# A nanobody against a LytTR-type domain from Cytophagales

The surface this nanobody covers runs across a short stretch of strand, the loops around it and a neighboring helix. It belongs to an HTH LytTR-type domain-containing protein from Cytophagales. All structures here are predicted, and every verdict on binding is computed from them rather than measured.

Target sequence: MEKNFTPPLLVLSLSTPTTSVPIGAYEYARPADILYCQGDRNYSHVHLTNGRRVIVSLTLSILEARLAHGKFLRANRSNLLNMHHIKSYDGLRITLINGITVEVARRRRREVRVSLRLFSEKFYLKKKRCA

Starting nanobody: QVQLQESGGGLVQAGGSLRLSCAASGSTYTLNGMGWYRQAPGKQRELVAHSTIGGGPYYADSVKGRFTISRDNAKNTVYLQMNSLKPEDTAVYYCNANYGGPGGIFYDYWGQGTQVTVSS

Structure prediction before any mutation:
Amino acid sequence: MEKNFTPPLLVLSLSTPTTSVPIGAYEYARPADILYCQGDRNYSHVHLTNGRRVIVSLTLSILEARLAHGKFLRANRSNLLNMHHIKSYDGLRITLINGITVEVARRRRREVRVSLRLFSEKFYLKKKRCA
Amino acid sequence: QVQLQESGGGLVQAGGSLRLSCAASGSTYTLNGMGWYRQAPGKQRELVAHSTIGGGPYYADSVKGRFTISRDNAKNTVYLQMNSLKPEDTAVYYCNANYGGPGGIFYDYWGQGTQVTVSS
Repeated sequence: MEKNFTPPLLVLSLSTPTTSVPIGAYEYARPADILYCQGDRNYSHVHLTNGRRVIVSLTLSILEARLAHGKFLRANRSNLLNMHHIKSYDGLRITLINGITVEVARRRRREVRVSLRLFSEKFYLKKKRCA
Repeated sequence: QVQLQESGGGLVQAGGSLRLSCAASGSTYTLNGMGWYRQAPGKQRELVAHSTIGGGPYYADSVKGRFTISRDNAKNTVYLQMNSLKPEDTAVYYCNANYGGPGGIFYDYWGQGTQVTVSS
């Protein structure tokens, strides 16, 4: 079964979630170094933790799919956030470690809360732990 | 109750180095990240560096290339290596620990602060 999914080289890059991912514009980035991605009509802005902003002609949906092995959260139509760099969520807005705030779309607020709960690894779910 | 124990501050001449450390204990919640903030007299507290679990380090522009944040996850300890210190770096440095809690809520805890003084 596993061999059925090793066709082109792209599959190999997706099997190592800490390796660089193609983000467009012939650029690669490690998921850990991406702070967030922001959609702007036909372009997306990839904001890196080093302060660089890479403008690419990929949609957020494509970036989201390429970053699926990372811990990324779609907050709204225009914003894809790296969960590792989220500082807080008050039920309406997510604050990133650099102080930028992003509104969470109303229809996504419950899903975002669930995703953040699972990500924070609050292990009071002891009854389902493997042991 | 979460407790943060900072160490490593002091007086140093410009161009010198210091290494801060901060150990976190006392929480059953999952540590999401740790970082360093600083506050100079009459100024607001500002982020210096932050290290999240699984994320790359983040640095304020004023310290990039001079400061290095690192962590020992087994000890829940964060370090700040401060090189090429300048008088402008003089401040109380605070350790911050961010935990994930129930309901997807994040909690911040702060150390008591350690003074760093850089003489010209």

Numbering is sequential along each chain, with no antibody scheme applied. At the outset, the binder's CDR2 lies against target H84, while CDR3 covers target I86, K87, S88 and L116. Each trial makes swaps in the best design so far, the parent, and is compared with it.

## Trial 1

With T28->S/Y58->A, predicted affinity is higher. In CDR1, T28 only grazes target Y124, and serine makes no lasting contact. In CDR2, Y58 lies on target I97 and N98, whereas alanine rests on target T49, and the binder's framework L47 now reaches target N98. Removing the ring may let the framework settle closer, though neither swap is tested alone. Both carry forward.

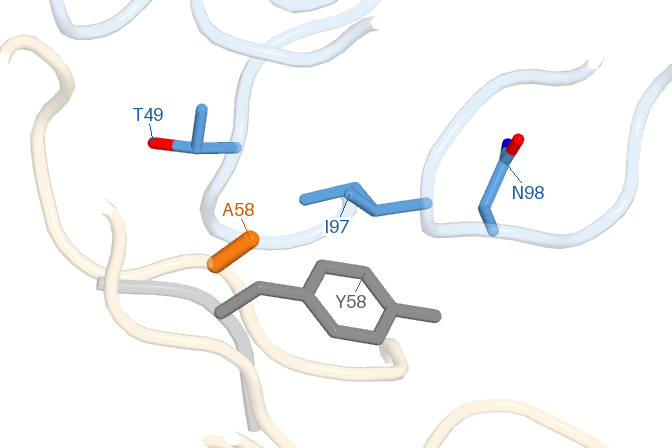
Y58->A near target T49, I97 and N98, with the old side chain gray, the new one orange and target residues blue. Throughout, dashed lines are the polar contacts of just the one model drawn; a bond that most other predictions lack is treated as absent in the text.

## Trial 2

P57->D/D108->F is predicted to impair binding severely. In the parent, the backbone of CDR2's P57 hydrogen-bonds to target T49, and CDR3's D108 forms a salt bridge with target K87. The variant has no reliable pose. Phenylalanine cannot pair with lysine's charge, and losing proline may loosen CDR2, so either could be responsible.

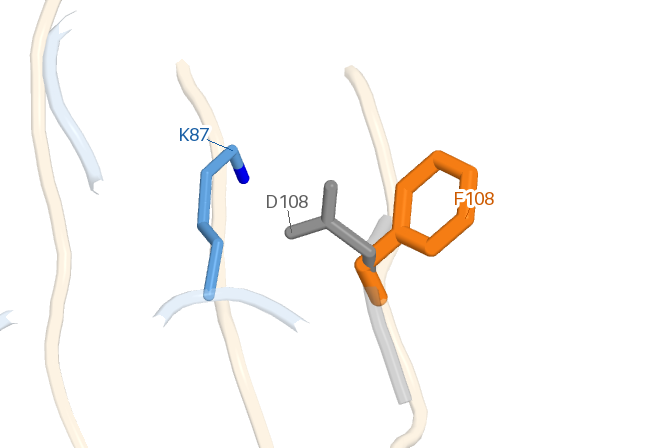
D108->F beside target K87, laid onto the parent's pose.

## Trial 3

Computed binding goes down sharply with G101->I. This CDR3 glycine makes a backbone hydrogen bond to target S120, on the helix, and with isoleucine the binder cannot be placed with confidence. A branched side chain probably crowds the helix or restricts the loop's backbone.

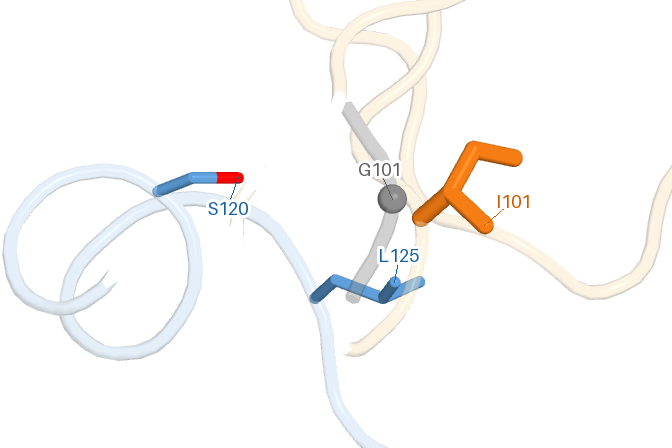
G101->I with target S120 and L125.

## Trial 4

N96->T is computed to be strongly unfavorable. N96, at the base of CDR3, hydrogen-bonds to target K87, and the threonine variant yields no trustworthy complex. The shorter, branched residue may miss the lysine or disturb the loop's footing.

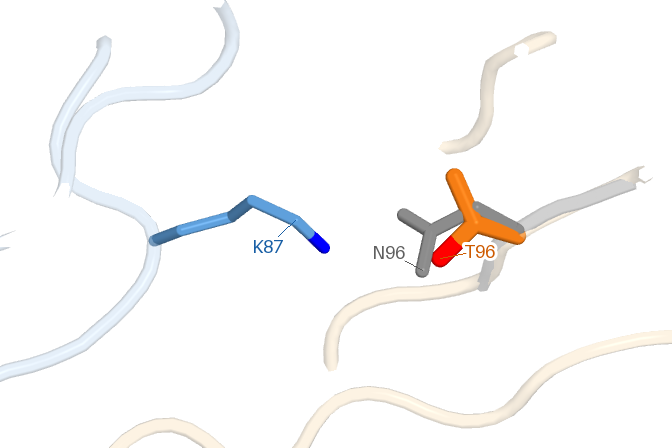
N96->T beside target K87, laid onto the parent's pose.

## Trial 5

Predicted affinity is much higher with N98->I. This CDR3 asparagine hydrogen-bonds to the backbone of target K87; isoleucine instead packs against that lysine, whose long hydrocarbon stem suits a nonpolar neighbor. Farther along the loop, binder I105 gains contact with target Y89 and D90, and binder F106 forms a backbone-to-backbone hydrogen bond with Y89.

The binder's F106 leaves K87, and its N96 loses the hydrogen bond there, so that bond is evidently dispensable in this setting. The gain seems to come from seating CDR3 better along the strand. This variant becomes the parent.

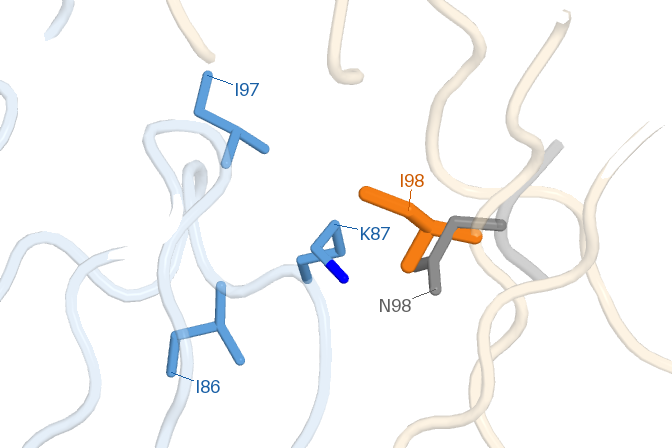
Binder N98->I with target I86, K87 and I97.

## Trial 6

G103->D/F106->W, both in CDR3, is predicted to improve binding. G103 only brushes target R113 and R117, while D103 hydrogen-bonds to R113 through its backbone. An acid suits these basic surroundings, although no salt bridge appears.

F106 lies against target I86, S88, Y89, L116 and F119. Tryptophan keeps most of that packing and the backbone bond to Y89, reaches target S120, and adds a hydrogen bond to the backbone of L116, plausibly through the ring NH that phenylalanine lacks.

Elsewhere, binder N32 gains a hydrogen bond to target S120, binder G55 gains a backbone one to target H84, and binder L47 shifts from target N98 to I97. Binder T30 and G56 lose their respective contacts with target F123 and A32. The swaps share the credit, and both carry forward.

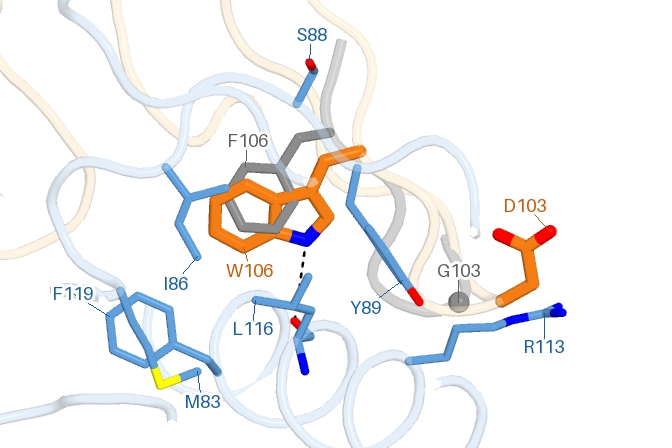
F106->W and G103->D with target M83, I86, S88, Y89, R113, L116 and F119.

## Trial 7

I53->F/G56->T, in CDR2, leaves computed binding about level. Phenylalanine sits on target F123, as isoleucine does. G56 skims target H85, and threonine adds only glancing contact with target R30 and A32, while binder G55 loses its bond to target H84. The parent stays.

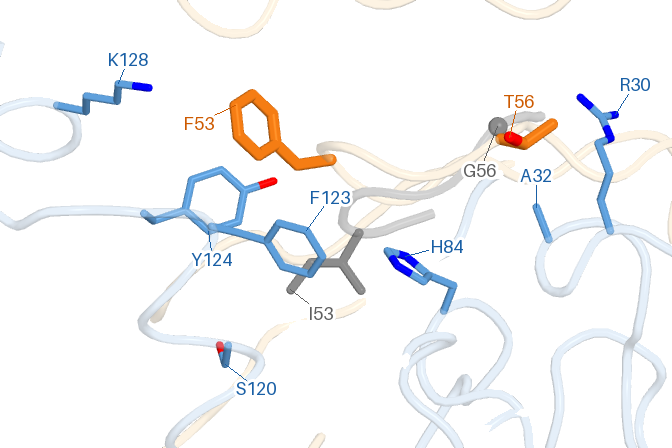
I53->F and G56->T with target R30, A32, H84, S120, F123, Y124 and K128.

## Trial 8

Predicted affinity is essentially unchanged by G56->R/I105->L. In CDR2, arginine trades glycine's faint contact with target H85 for packing on target A32, but brings its positive charge near target R30; these effects may cancel. In CDR3, leucine covers target Y89, D90 and R113 just as isoleucine does. Neither swap is kept.

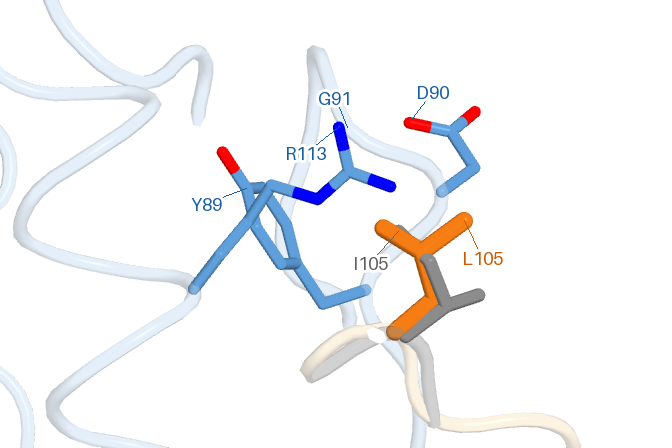
I105->L with target Y89, D90, G91 and R113.

## Trial 9

G54->S/G56->L is computed to be highly unfavorable. Both CDR2 glycines touch the target lightly, G54 at H84 and F123, and G56 at H85. No dependable pose emerges for the variant. Since position 56 has accepted threonine and arginine, suspicion falls on G54, where the turn may need glycine, though leucine is not cleared.

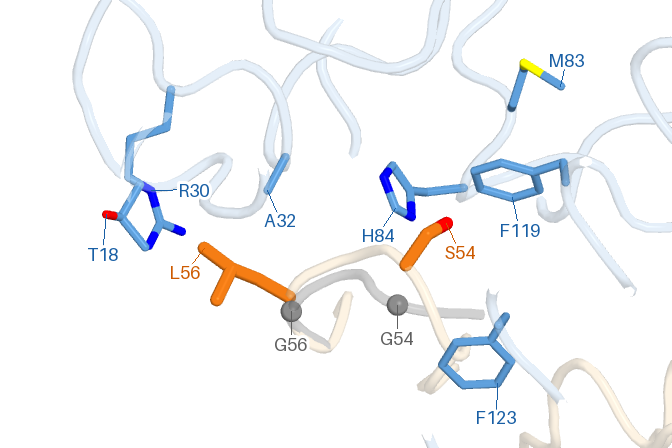
G54->S and G56->L, laid onto the parent's pose, with target T18, R30, A32, M83, H84, F119 and F123.

## Trial 10

With G55->R/I105->L, computed binding goes down steeply. The parent's G55 backbone bonds to target H84, and its I105 rests on target Y89, D90 and R113; the variant's placement is uncertain. Leucine was tolerated in trial 8, so arginine is the likelier cause, perhaps by distorting the CDR2 turn.

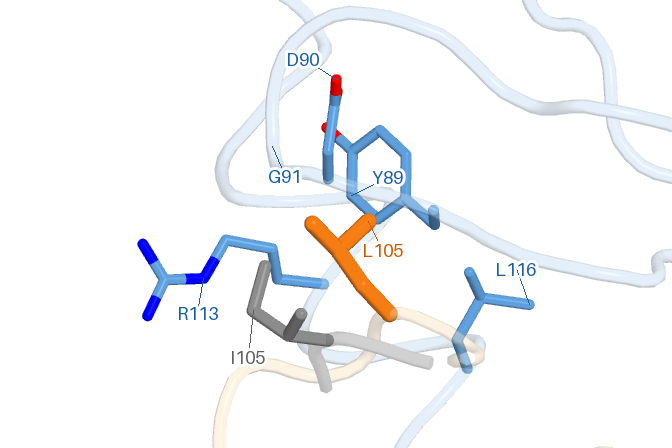
I105->L, laid onto the parent's pose, with target Y89, D90, G91, R113 and L116.

## Trial 11

H50->L is predicted to impair binding greatly. This CDR2 histidine lies against target I97, and leucine gives no credible pose. Leucine would seem a natural partner for isoleucine, so the contacts do not explain the result. Histidine's flat shape or polarity may matter.

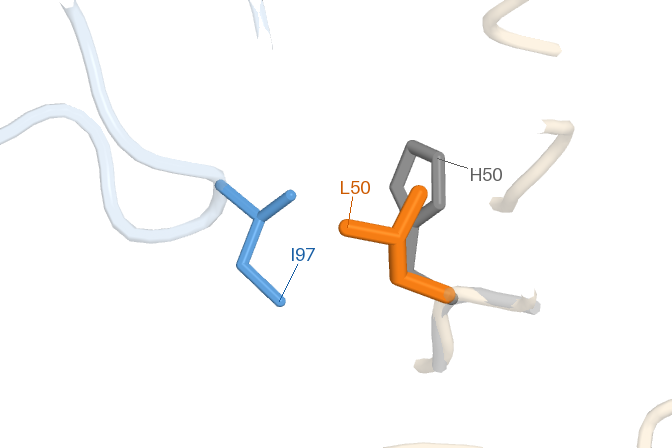
H50->L beside target I97, laid onto the parent's pose.

## Trial 12

Predicted affinity is far lower for G104->Y/D108->W, both in CDR3. G104 passes lightly over target Y89, R113, L116 and R117, and D108 both packs and pairs charges with target K87. The variant has no well-defined pose. Tyrosine may not fit, and, as in trial 2, an aromatic at 108 removes the acid. Neither trial isolates that loss.

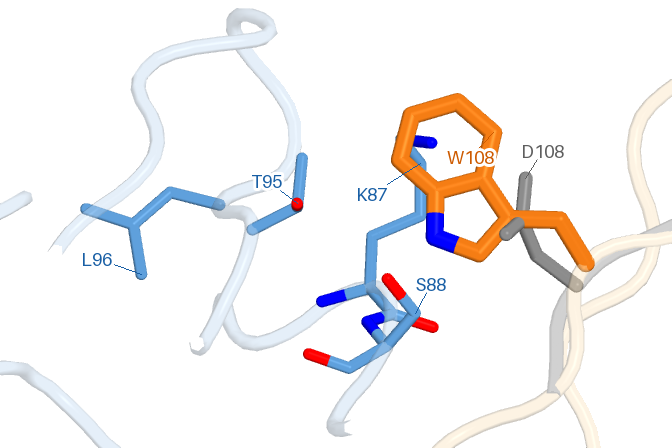
D108->W, laid onto the parent's pose, with target K87, S88, T95 and L96.

## Trial 13

N96->L/G100->W sends computed binding down a long way. In this parent, these CDR3 residues make only marginal contact, N96 with target K87 and G100 with target S120, yet the variant cannot be positioned reliably. Tryptophan may collide with the helix. Alternatively, given trial 4, asparagine may support the loop's shape.

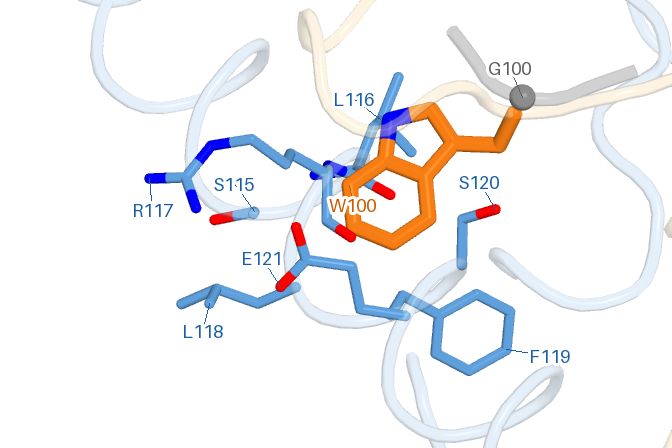
G100->W, laid onto the parent's pose, with target S115 through E121.

## Trial 14

H50->S/G100->L is computed to be very unfavorable. Serine removes the CDR2 ring that meets target I97, and leucine adds bulk where CDR3 skirts target S120. No convincing complex results. Both positions have figured in earlier predicted losses, and either swap might suffice.

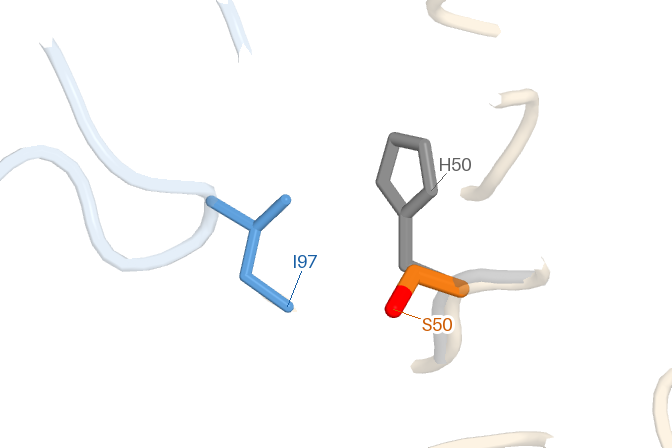
H50->S beside target I97, laid onto the parent's pose.

## Trial 15

N32->K is predicted to impair binding heavily. The CDR1 asparagine hydrogen-bonds to target S120, and with lysine the pose becomes unreliable. A long, charged chain probably fits poorly where a compact amide meets the helix.

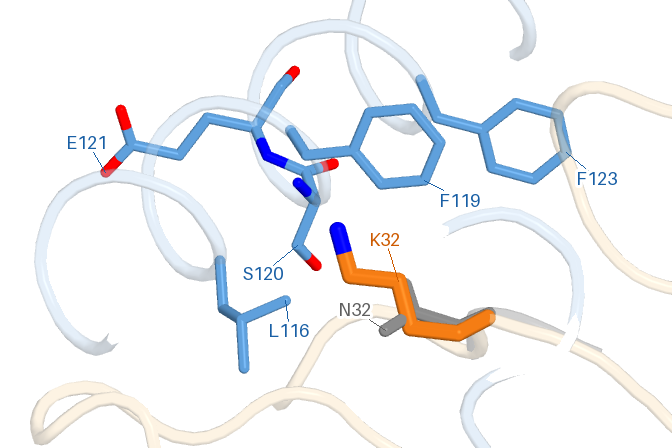
N32->K, laid onto the parent's pose, with target L116, F119, S120, E121 and F123.

## Trial 16

G56->T alone makes no real difference to predicted affinity. As in trial 7, this CDR2 threonine keeps glycine's light touch on target H85 and grazes target R30 and A32, while binder G55 loses its bond to target H84. The matching outcomes suggest that I53->F is roughly neutral too. The parent stays.

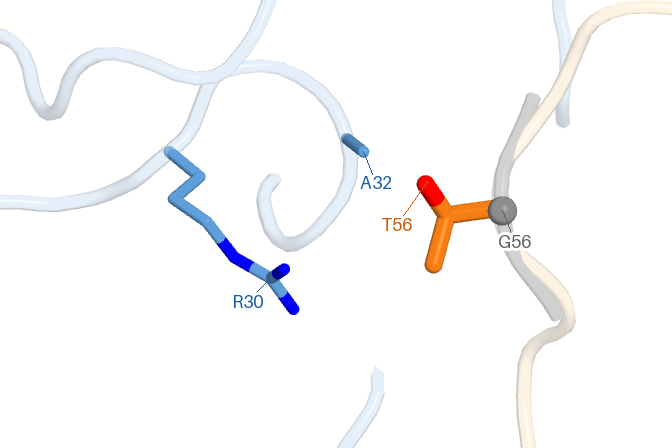
G56->T with target R30 and A32.

## What this target wants from a binder

The best design is that of trial 6, carrying T28->S/Y58->A/N98->I/G103->D/F106->W. Its interface is confidently modelled, and its predicted affinity is much higher than at the start.

Final nanobody: QVQLQESGGGLVQAGGSLRLSCAASGSSYTLNGMGWYRQAPGKQRELVAHSTIGGGPAYADSVKGRFTISRDNAKNTVYLQMNSLKPEDTAVYYCNAIYGGPDGIWYDYWGQGTQVTVSS

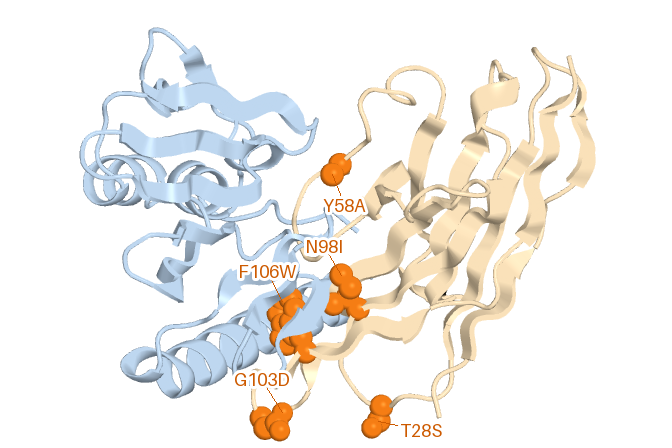
The whole final complex, with the target pale blue, the binder pale orange and side chains that differ from the start as orange spheres.

The predictions favor a CDR3 that fits between the target's strand and helix. Target K87 is best served by nonpolar I98, the only swap shown to help on its own, together with acidic D108. Binder position 106 suits a large aromatic that packs on target I86, L116 and F119 while its backbone pairs with Y89. Beside it, isoleucine or leucine serves at 105, and D103 lies by target R113.

Around that core, the favored binder keeps N32 for target S120, H50 for target I97, T52 for target H84, a hydrophobic residue at 53 for target F123, and a small one at 58. Position 56 tolerates some change without predicted gain.

The predictions argue against replacing the binder's N32, H50 or N96, and against bulk at G101. With less certainty, since those swaps came in pairs, they also discourage removing the acid at 108 or adding side chains at G54, G55, G100 and G104. A glycine that scarcely meets the target does not necessarily mark room to fill.